# Fitting a minibinder to acylphosphatase

Acylphosphatase is a small enzyme that hydrolyzes acyl phosphates, and our target is the version from an Erysipelotrichaceae bacterium. The binding site spans one face of a helix, the loop leading into it, a second loop and nearby strand residues. It offers a mix of aromatic, aliphatic and positively charged side chains.

Target sequence: MENNIRYLMIAQGRVQRVGFRNYCRLYALKNNITGSVKNLDNDMVQIEAQGTKENLDKFIKAIKLGNMFIRVDDLSFKKIPLKENEKNFITIY

The starting design, a 66-residue minibinder: QPSLFYSKEELKEKREFFLRVGKERVKKGDDPELKRIVKLLEKYMKNGDVEKAEFARFAIQGILFD

Folding the sequences together gives this model.
Amino acid sequence: MENNIRYLMIAQGRVQRVGFRNYCRLYALKNNITGSVKNLDNDMVQIEAQGTKENLDKFIKAIKLGNMFIRVDDLSFKKIPLKENEKNFITIY
Amino acid sequence: QPSLFYSKEELKEKREFFLRVGKERVKKGDDPELKRIVKLLEKYMKNGDVEKAEFARFAIQGILFD
Repeated sequence: MENNIRYLMIAQGRVQRVGFRNYCRLYALKNNITGSVKNLDNDMVQIEAQGTKENLDKFIKAIKLGNMFIRVDDLSFKKIPLKENEKNFITIY
Repeated sequence: QPSLFYSKEELKEKREFFLRVGKERVKKGDDPELKRIVKLLEKYMKNGDVEKAEFARFAIQGILFD
């Protein structure tokens, strides 16, 4: 993938035990995002997401929007180094 | 929790599975939030609202297997 960016993101809000990790996987698949999603011990969710800027913008918009069960109150992010040969978006425990 | 791509038929089977397991869990406990979401999943499945049904399934799965 040419012109990829990788973000580390931290989501806060109603984001654990509401299907948020599956929601992230759905929109990662829809937008050709590779990376991972992980529940943190402090009720937050950590996401690493890699793709083109255009696809990442769509992904971020979707996860910020949430649904009737998911409420993202805050999503912080920063650029991190790319990960080579990453093919999937996975859940990490 | 695998990040595998599922067919439409496999996703339908997952909705049916979590509806069944969700109903059984509601019978055994007093969890008003789970009871409400299980009713929503059943409603969306009957109405053919696949997107909302999937979101309800995600939520039940999160409650049961977090």

Nothing here is measured in a lab: the structures and the effects of mutations are all computed predictions.

The starting binder meets the target mainly through its third helix, where Phe55, Ala56, Phe58 and Ala59 cover a patch that includes target Val18, Tyr23 and Phe69. The second helix and both ends of the chain add further contacts. Each variant below is built on the best design so far and compared with it.

## The third helix and the chain ends

The first variant puts F55P and D66Y on the binder, and predicted affinity falls far below that of the starting design. Binder Phe55 originally rests against target Tyr23, Asn67 and Phe69, while binder Asp66 lies along target Arg17 and forms a salt bridge with Arg21. The variant has no reliable bound position. Proline probably distorts the helix, and tyrosine cannot replace a negative charge, so either mutation could be responsible. Neither is kept.

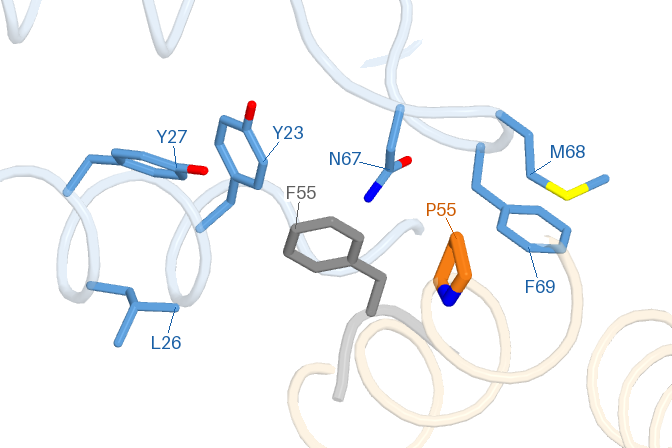
F55P, with the old side chain in gray, the new one in orange and target residues including Tyr23, Asn67 and Phe69 in blue. These views use one predicted model apiece and draw its polar contacts as dashes; only those that persist from model to model count as bonds in the text.

The Q1L and L4N variant shows essentially unchanged predicted binding. In the binder's opening loop, Leu1 grazes target Lys87 where glutamine had no stable partner, and Asn4 gives up leucine's faint contact with target Arg25. Such marginal contacts appear to matter little, and the starting design stays.

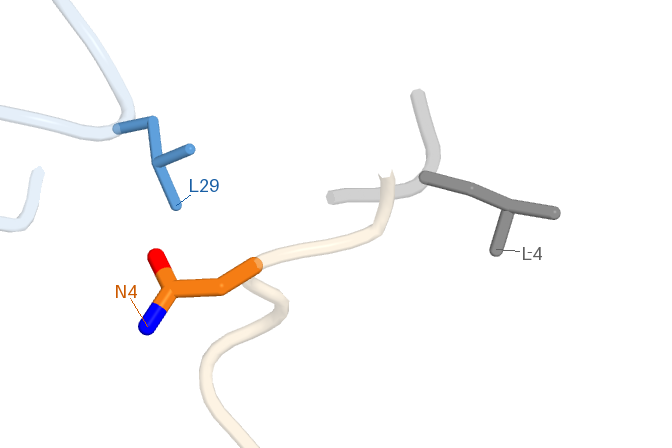
L4N near target Leu29, with the old binder superimposed on the new pose.

According to the structural model, P2Q with A59D sharply decreases binding. Binder Pro2 only brushes target Arg25, but binder Ala59 sits against target Val18 and Phe69. The variant cannot be placed with confidence and is dropped. A likely cause is the cost of stripping water from an aspartate to put it between nonpolar side chains.

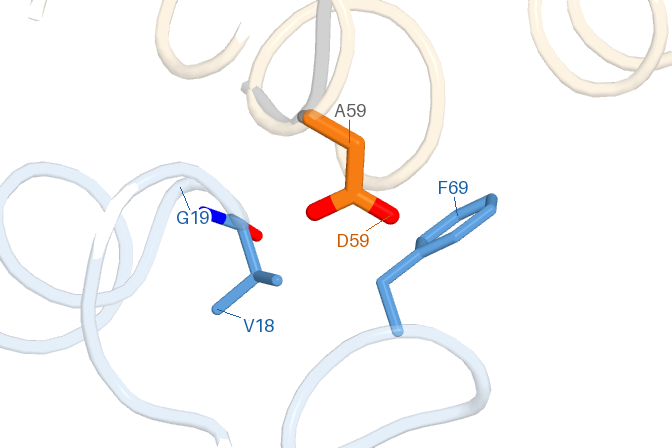
A59D beside target Val18, Gly19 and Phe69, overlaid on the earlier design's pose.

The F58M and G62Q pair seems to hurt predicted binding badly. Binder Phe58 lies across target Gly19, Asn22, Tyr23 and Leu26, and binder Gly62, a turn further along, lightly touches target Arg17 and Gly19. No convincing complex emerges, and the pair is discarded. Methionine may cover the target helix less well than a flat ring, or glutamine may suit the neighboring loop poorly.

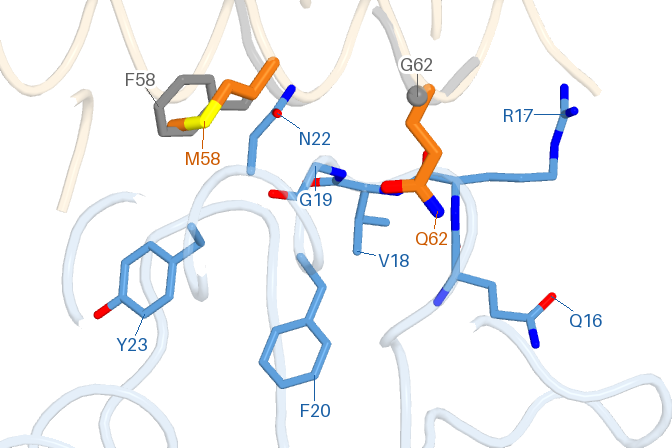
F58M and G62Q on the earlier design's pose, with target residues including Arg17, Gly19, Asn22 and Tyr23.

## The rim and the aromatic patch

With F5M and Y44H on the binder, modelled affinity decreases. Phe5, in the binder's opening loop, leans on target Leu29, and Tyr44, in its second helix, just reaches target Met68. Neither replacement holds a steady contact, which suggests that nonpolar contacts at the rim contribute too. Both original residues stay.

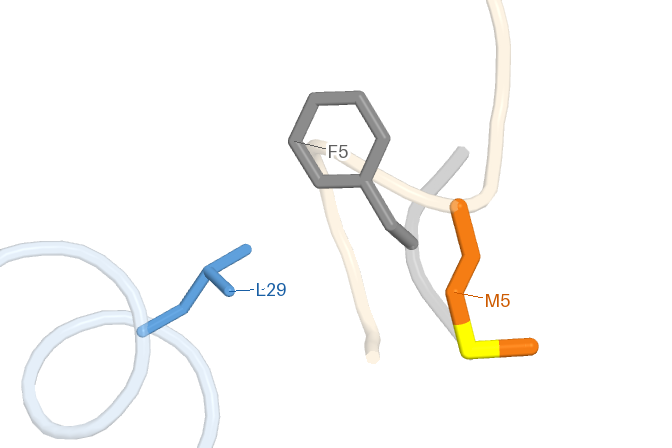
F5M next to target Leu29.

The P2W and F55I variant shows reduced binding in the prediction and is set aside. It alters binder Pro2, with its slight contact to target Arg25, and removes the ring facing target Tyr23, Asn67 and Phe69. The new pose is too uncertain to read. Shorter, branched isoleucine may fill the ring's space poorly, though the bulky tryptophan could also contribute.

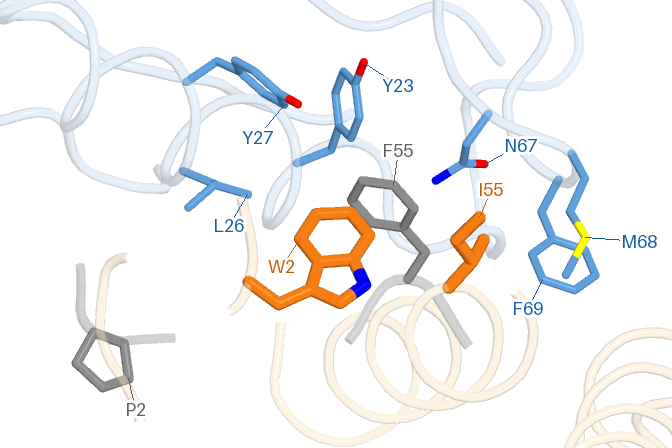
F55I and P2W, with target residues including Tyr23, Asn67 and Phe69.

According to the model, Q1P with F55Y greatly decreases binding, so neither is carried forward. Binder Gln1 has no lasting target contact, and tyrosine retains the ring that Phe55 sets against target Tyr23 and Phe69, adding only a hydroxyl. Even so, the variant finds no dependable pose. The contacts do not explain this result.

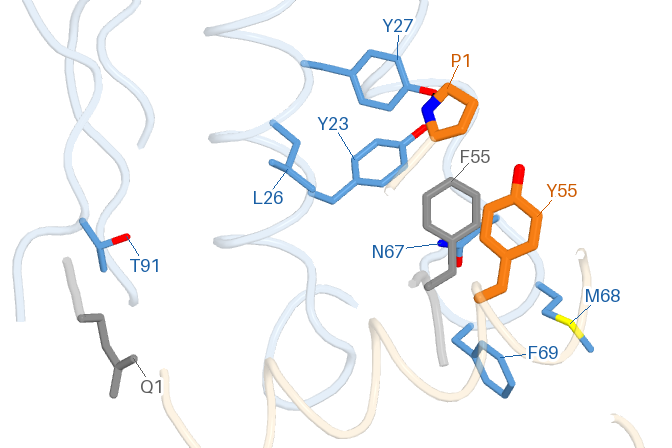
F55Y and Q1P, with target residues including Tyr23, Tyr27, Phe69 and Thr91.

The F55D and A56E changes seem to do severe harm to predicted binding. Both original binder residues press against target Phe69, and their replacements leave no trustworthy complex. Adjacent carboxylates are plausibly a poor match for this largely nonpolar surface. The starting design remains the best design so far.

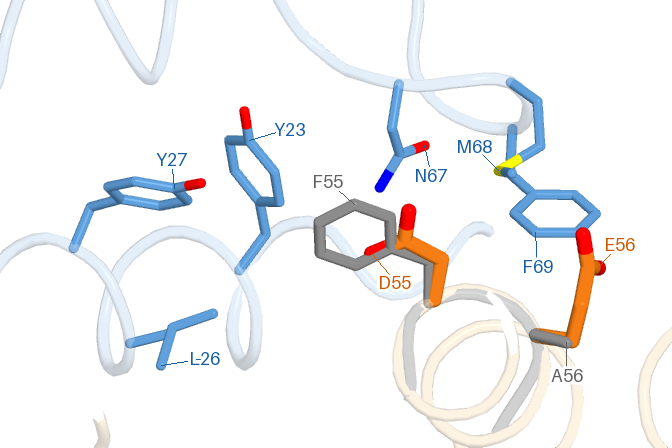
F55D and A56E overlaid on the earlier design's pose, near target Tyr23, Met68 and Phe69.

## Around the start of the target helix

The next variant carries P2D and Q61R, and its computed affinity is lower. Binder Gln61 forms a hydrogen bond with target Asn22, whereas binder Pro2 only skims target Arg25. With the variant's placement uncertain, one possible reading is that arginine loses that bond and brings positive charge toward an arginine-rich surface. The pair is not kept.

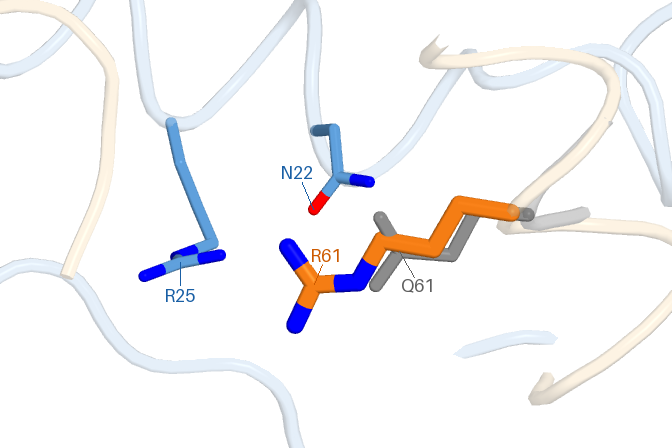
Q61R with target Asn22 and Arg25.

The F17D and G62D variant shows greatly improved predicted binding and becomes the best design so far. Where binder Gly62 made only glancing contact, Asp62 nestles against target Arg17 and Gly19, hydrogen-bonds to the backbone of Val18 and Gly19, and forms a salt bridge with Arg21. The bond between binder Gln61 and target Asn22 is lost.

Backbone NH groups near the start of a helix, backed by an arginine, make a classic site for a negative group, and the aspartate appears to exploit one here. Position 17, in the binder's first helix, has no steady target contact before or after. That makes G62D the likelier source of the gain, although this variant cannot separate the two.

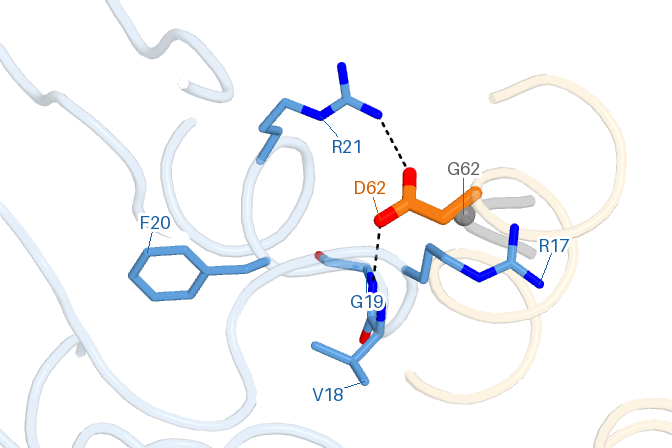
G62D beside the target stretch from Arg17 to Arg21.

In the structural model, I37L with D62L strongly decreases binding relative to this new design. Binder Ile37 contacts target Phe69 from the second helix, and leucine is a chemically mild replacement there. At binder position 62, however, a leucine side chain can supply neither the hydrogen bonds nor the salt bridge, probably the larger loss. No credible pose results, and Ile37 and Asp62 stay.

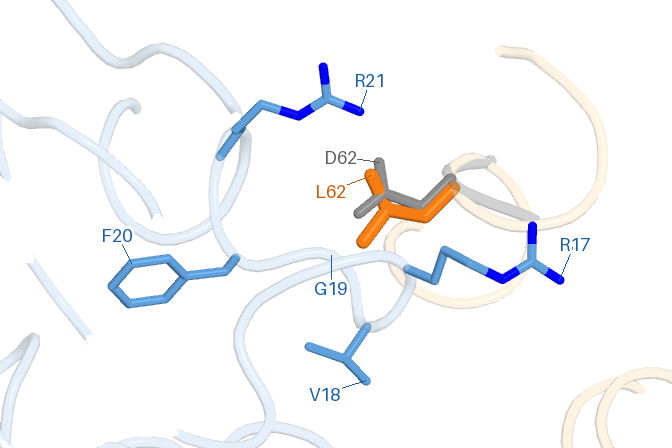
D62L superimposed on the earlier design's pose, with target Arg17 through Arg21.

The K52R and F58K pair seems to hurt modelled binding a great deal and is rejected. Binder Lys52 lies against target Met68, and binder Phe58 covers target Gly19, Asn22 and Tyr23. The variant's contacts cannot be assigned reliably. Arginine preserves a long, positive side chain at 52, so suspicion falls mainly on trading the ring at 58 for a charge, consistent with the earlier loss involving F58M.

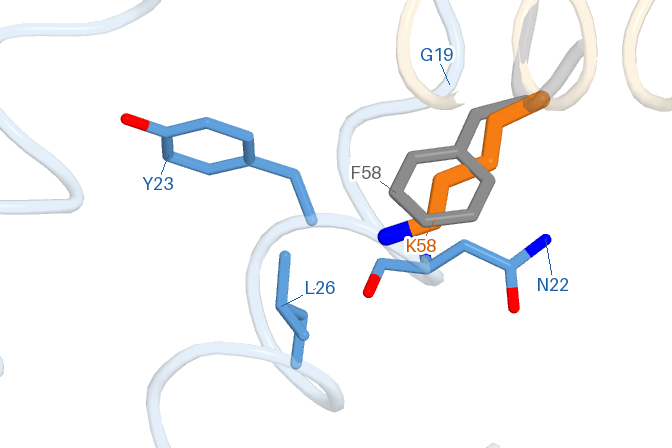
F58K on the earlier design's pose, facing target Gly19, Asn22, Tyr23 and Leu26.

## Around target Met68 and Phe69

With I37V and F55Y on the binder, predicted affinity roughly matches the best design so far. Binder Val37 meets target Phe69 just as isoleucine does. Binder Tyr55 keeps phenylalanine's contacts with target Tyr23, Asn67, Met68 and Phe69 and adds a hydrogen bond to Tyr27, while binder Gln61 regains its bond to target Asn22. The extra bonds bring no clear benefit, and the mutations are not adopted.

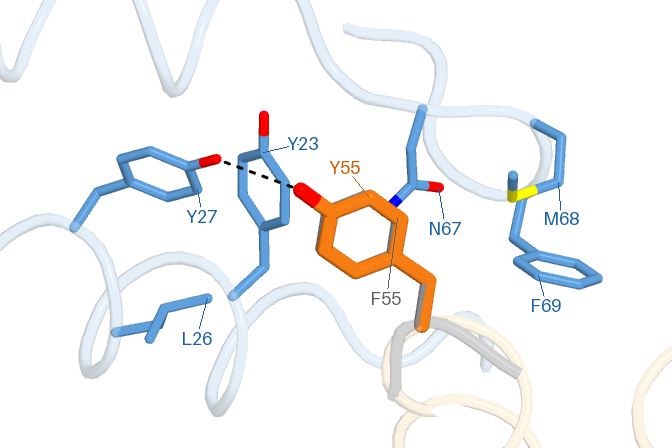
F55Y among target residues including Tyr23, Tyr27, Met68 and Phe69.

The K8P and F55Y variant shows about the same computed binding as the best design so far, which stays in place. Binder position 8, in the first helix, makes no stable target contact as either residue. Tyr55 again preserves the ring's packing and reaches target Tyr27. That hydrogen bond may only repay the cost of taking the hydroxyl out of water.

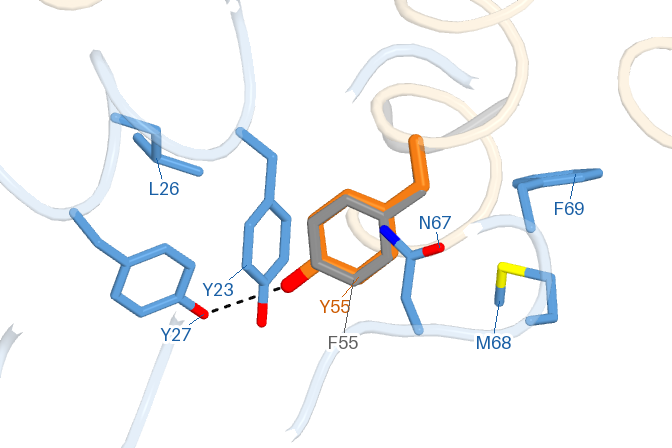
F55Y with target Tyr23, Leu26, Tyr27 and Asn67 through Phe69.

According to the structural model, Y44F with A59Y increases binding, and both mutations are carried forward. Binder Phe44 settles against target Met68, which tyrosine only grazed. Binder Ala59 contacts just target Val18 in the preceding design, whereas Tyr59 spans Val18 and Phe69 and hydrogen-bonds to target Arg14. Binder Asp62 gives up its packing against target Gly19. Fuller coverage of the nonpolar surface probably outweighs that loss, though the credit cannot be divided between the mutations.

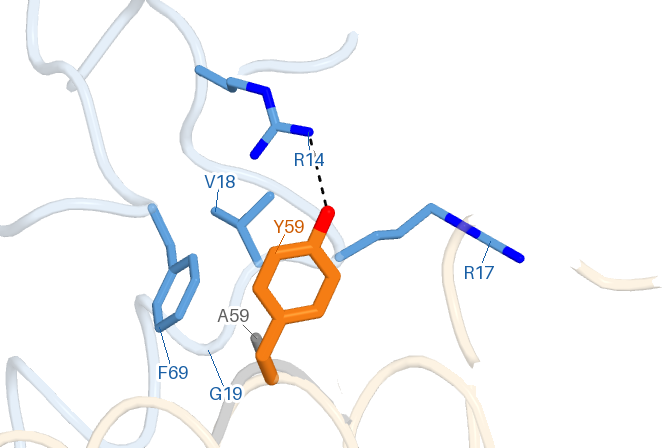
A59Y with target residues including Arg14, Val18 and Phe69.

A variant with P2N and F55Y has predicted affinity about level with this updated design. Binder Asn2 brushes target Arg25, where proline now has no steady contact. Binder Tyr55 retains the packing against target Tyr23, Asn67 and Phe69 and once more bonds to Tyr27. Neither mutation is kept. F55Y thus looks tolerated in designs containing Asp62, and its earlier poor showing may reflect Q1P or the different starting background.

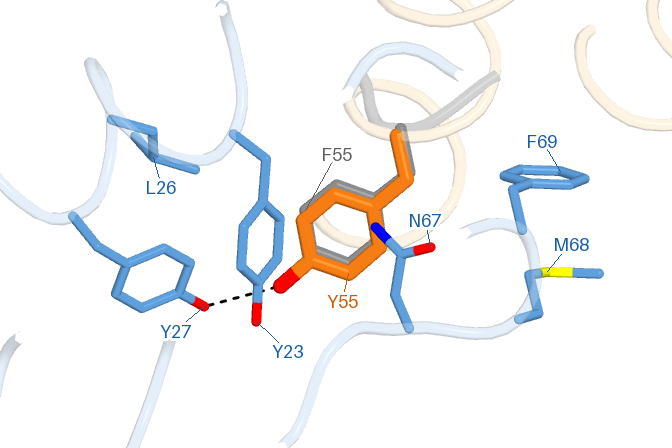
F55Y near target Tyr23, Tyr27, Asn67 and Phe69.

## The interface as a whole

The best design overall carries F17D, Y44F, A59Y and G62D. It is predicted to bind far better than the start, with a confidently modelled interface.

Final sequence: QPSLFYSKEELKEKREDFLRVGKERVKKGDDPELKRIVKLLEKFMKNGDVEKAEFARFYIQDILFD

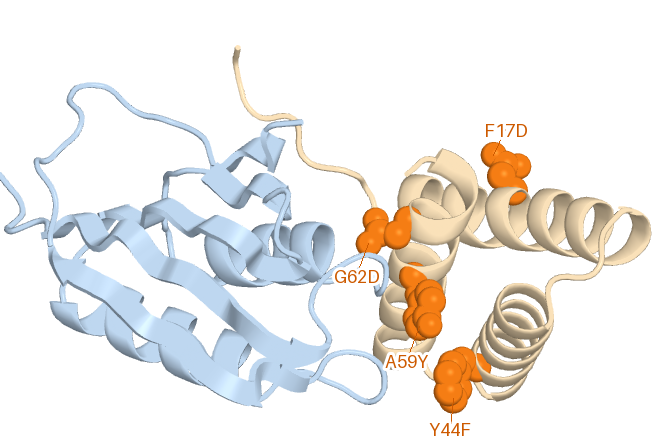
The whole final complex, with the target in pale blue, the binder in pale orange and side chains that differ from the start as orange spheres.

The predictions favor a binder helix that presents a short acidic side chain next to an aromatic face. Binder Asp62 supplies the acid, engaging the backbone of target Val18 and Gly19 and joining binder Asp66 in pairing with target Arg21. The aromatic face consists of Phe58 against the target helix, phenylalanine or tyrosine at 55 between target Tyr23 and Phe69, and Tyr59 across target Val18 and Phe69.

Around that center, the models favor nonpolar support: binder Ile37 (or valine), Leu40 and Ala56 against target Phe69, binder Phe44 against target Met68, and binder Phe5 against target Leu29. Target Arg14 is met by a hydrogen bond from binder Tyr59 and a salt bridge from binder Glu33, although binder Arg36 places a like charge nearby.

Because the mutations come in pairs, what to avoid is also an inference. The predictions disfavor variants that put proline in the contact helix, place charges at binder positions 55, 56, 58 or 59, remove the rings at 55 or 58, or replace the aspartate at 62 with a nonpolar side chain.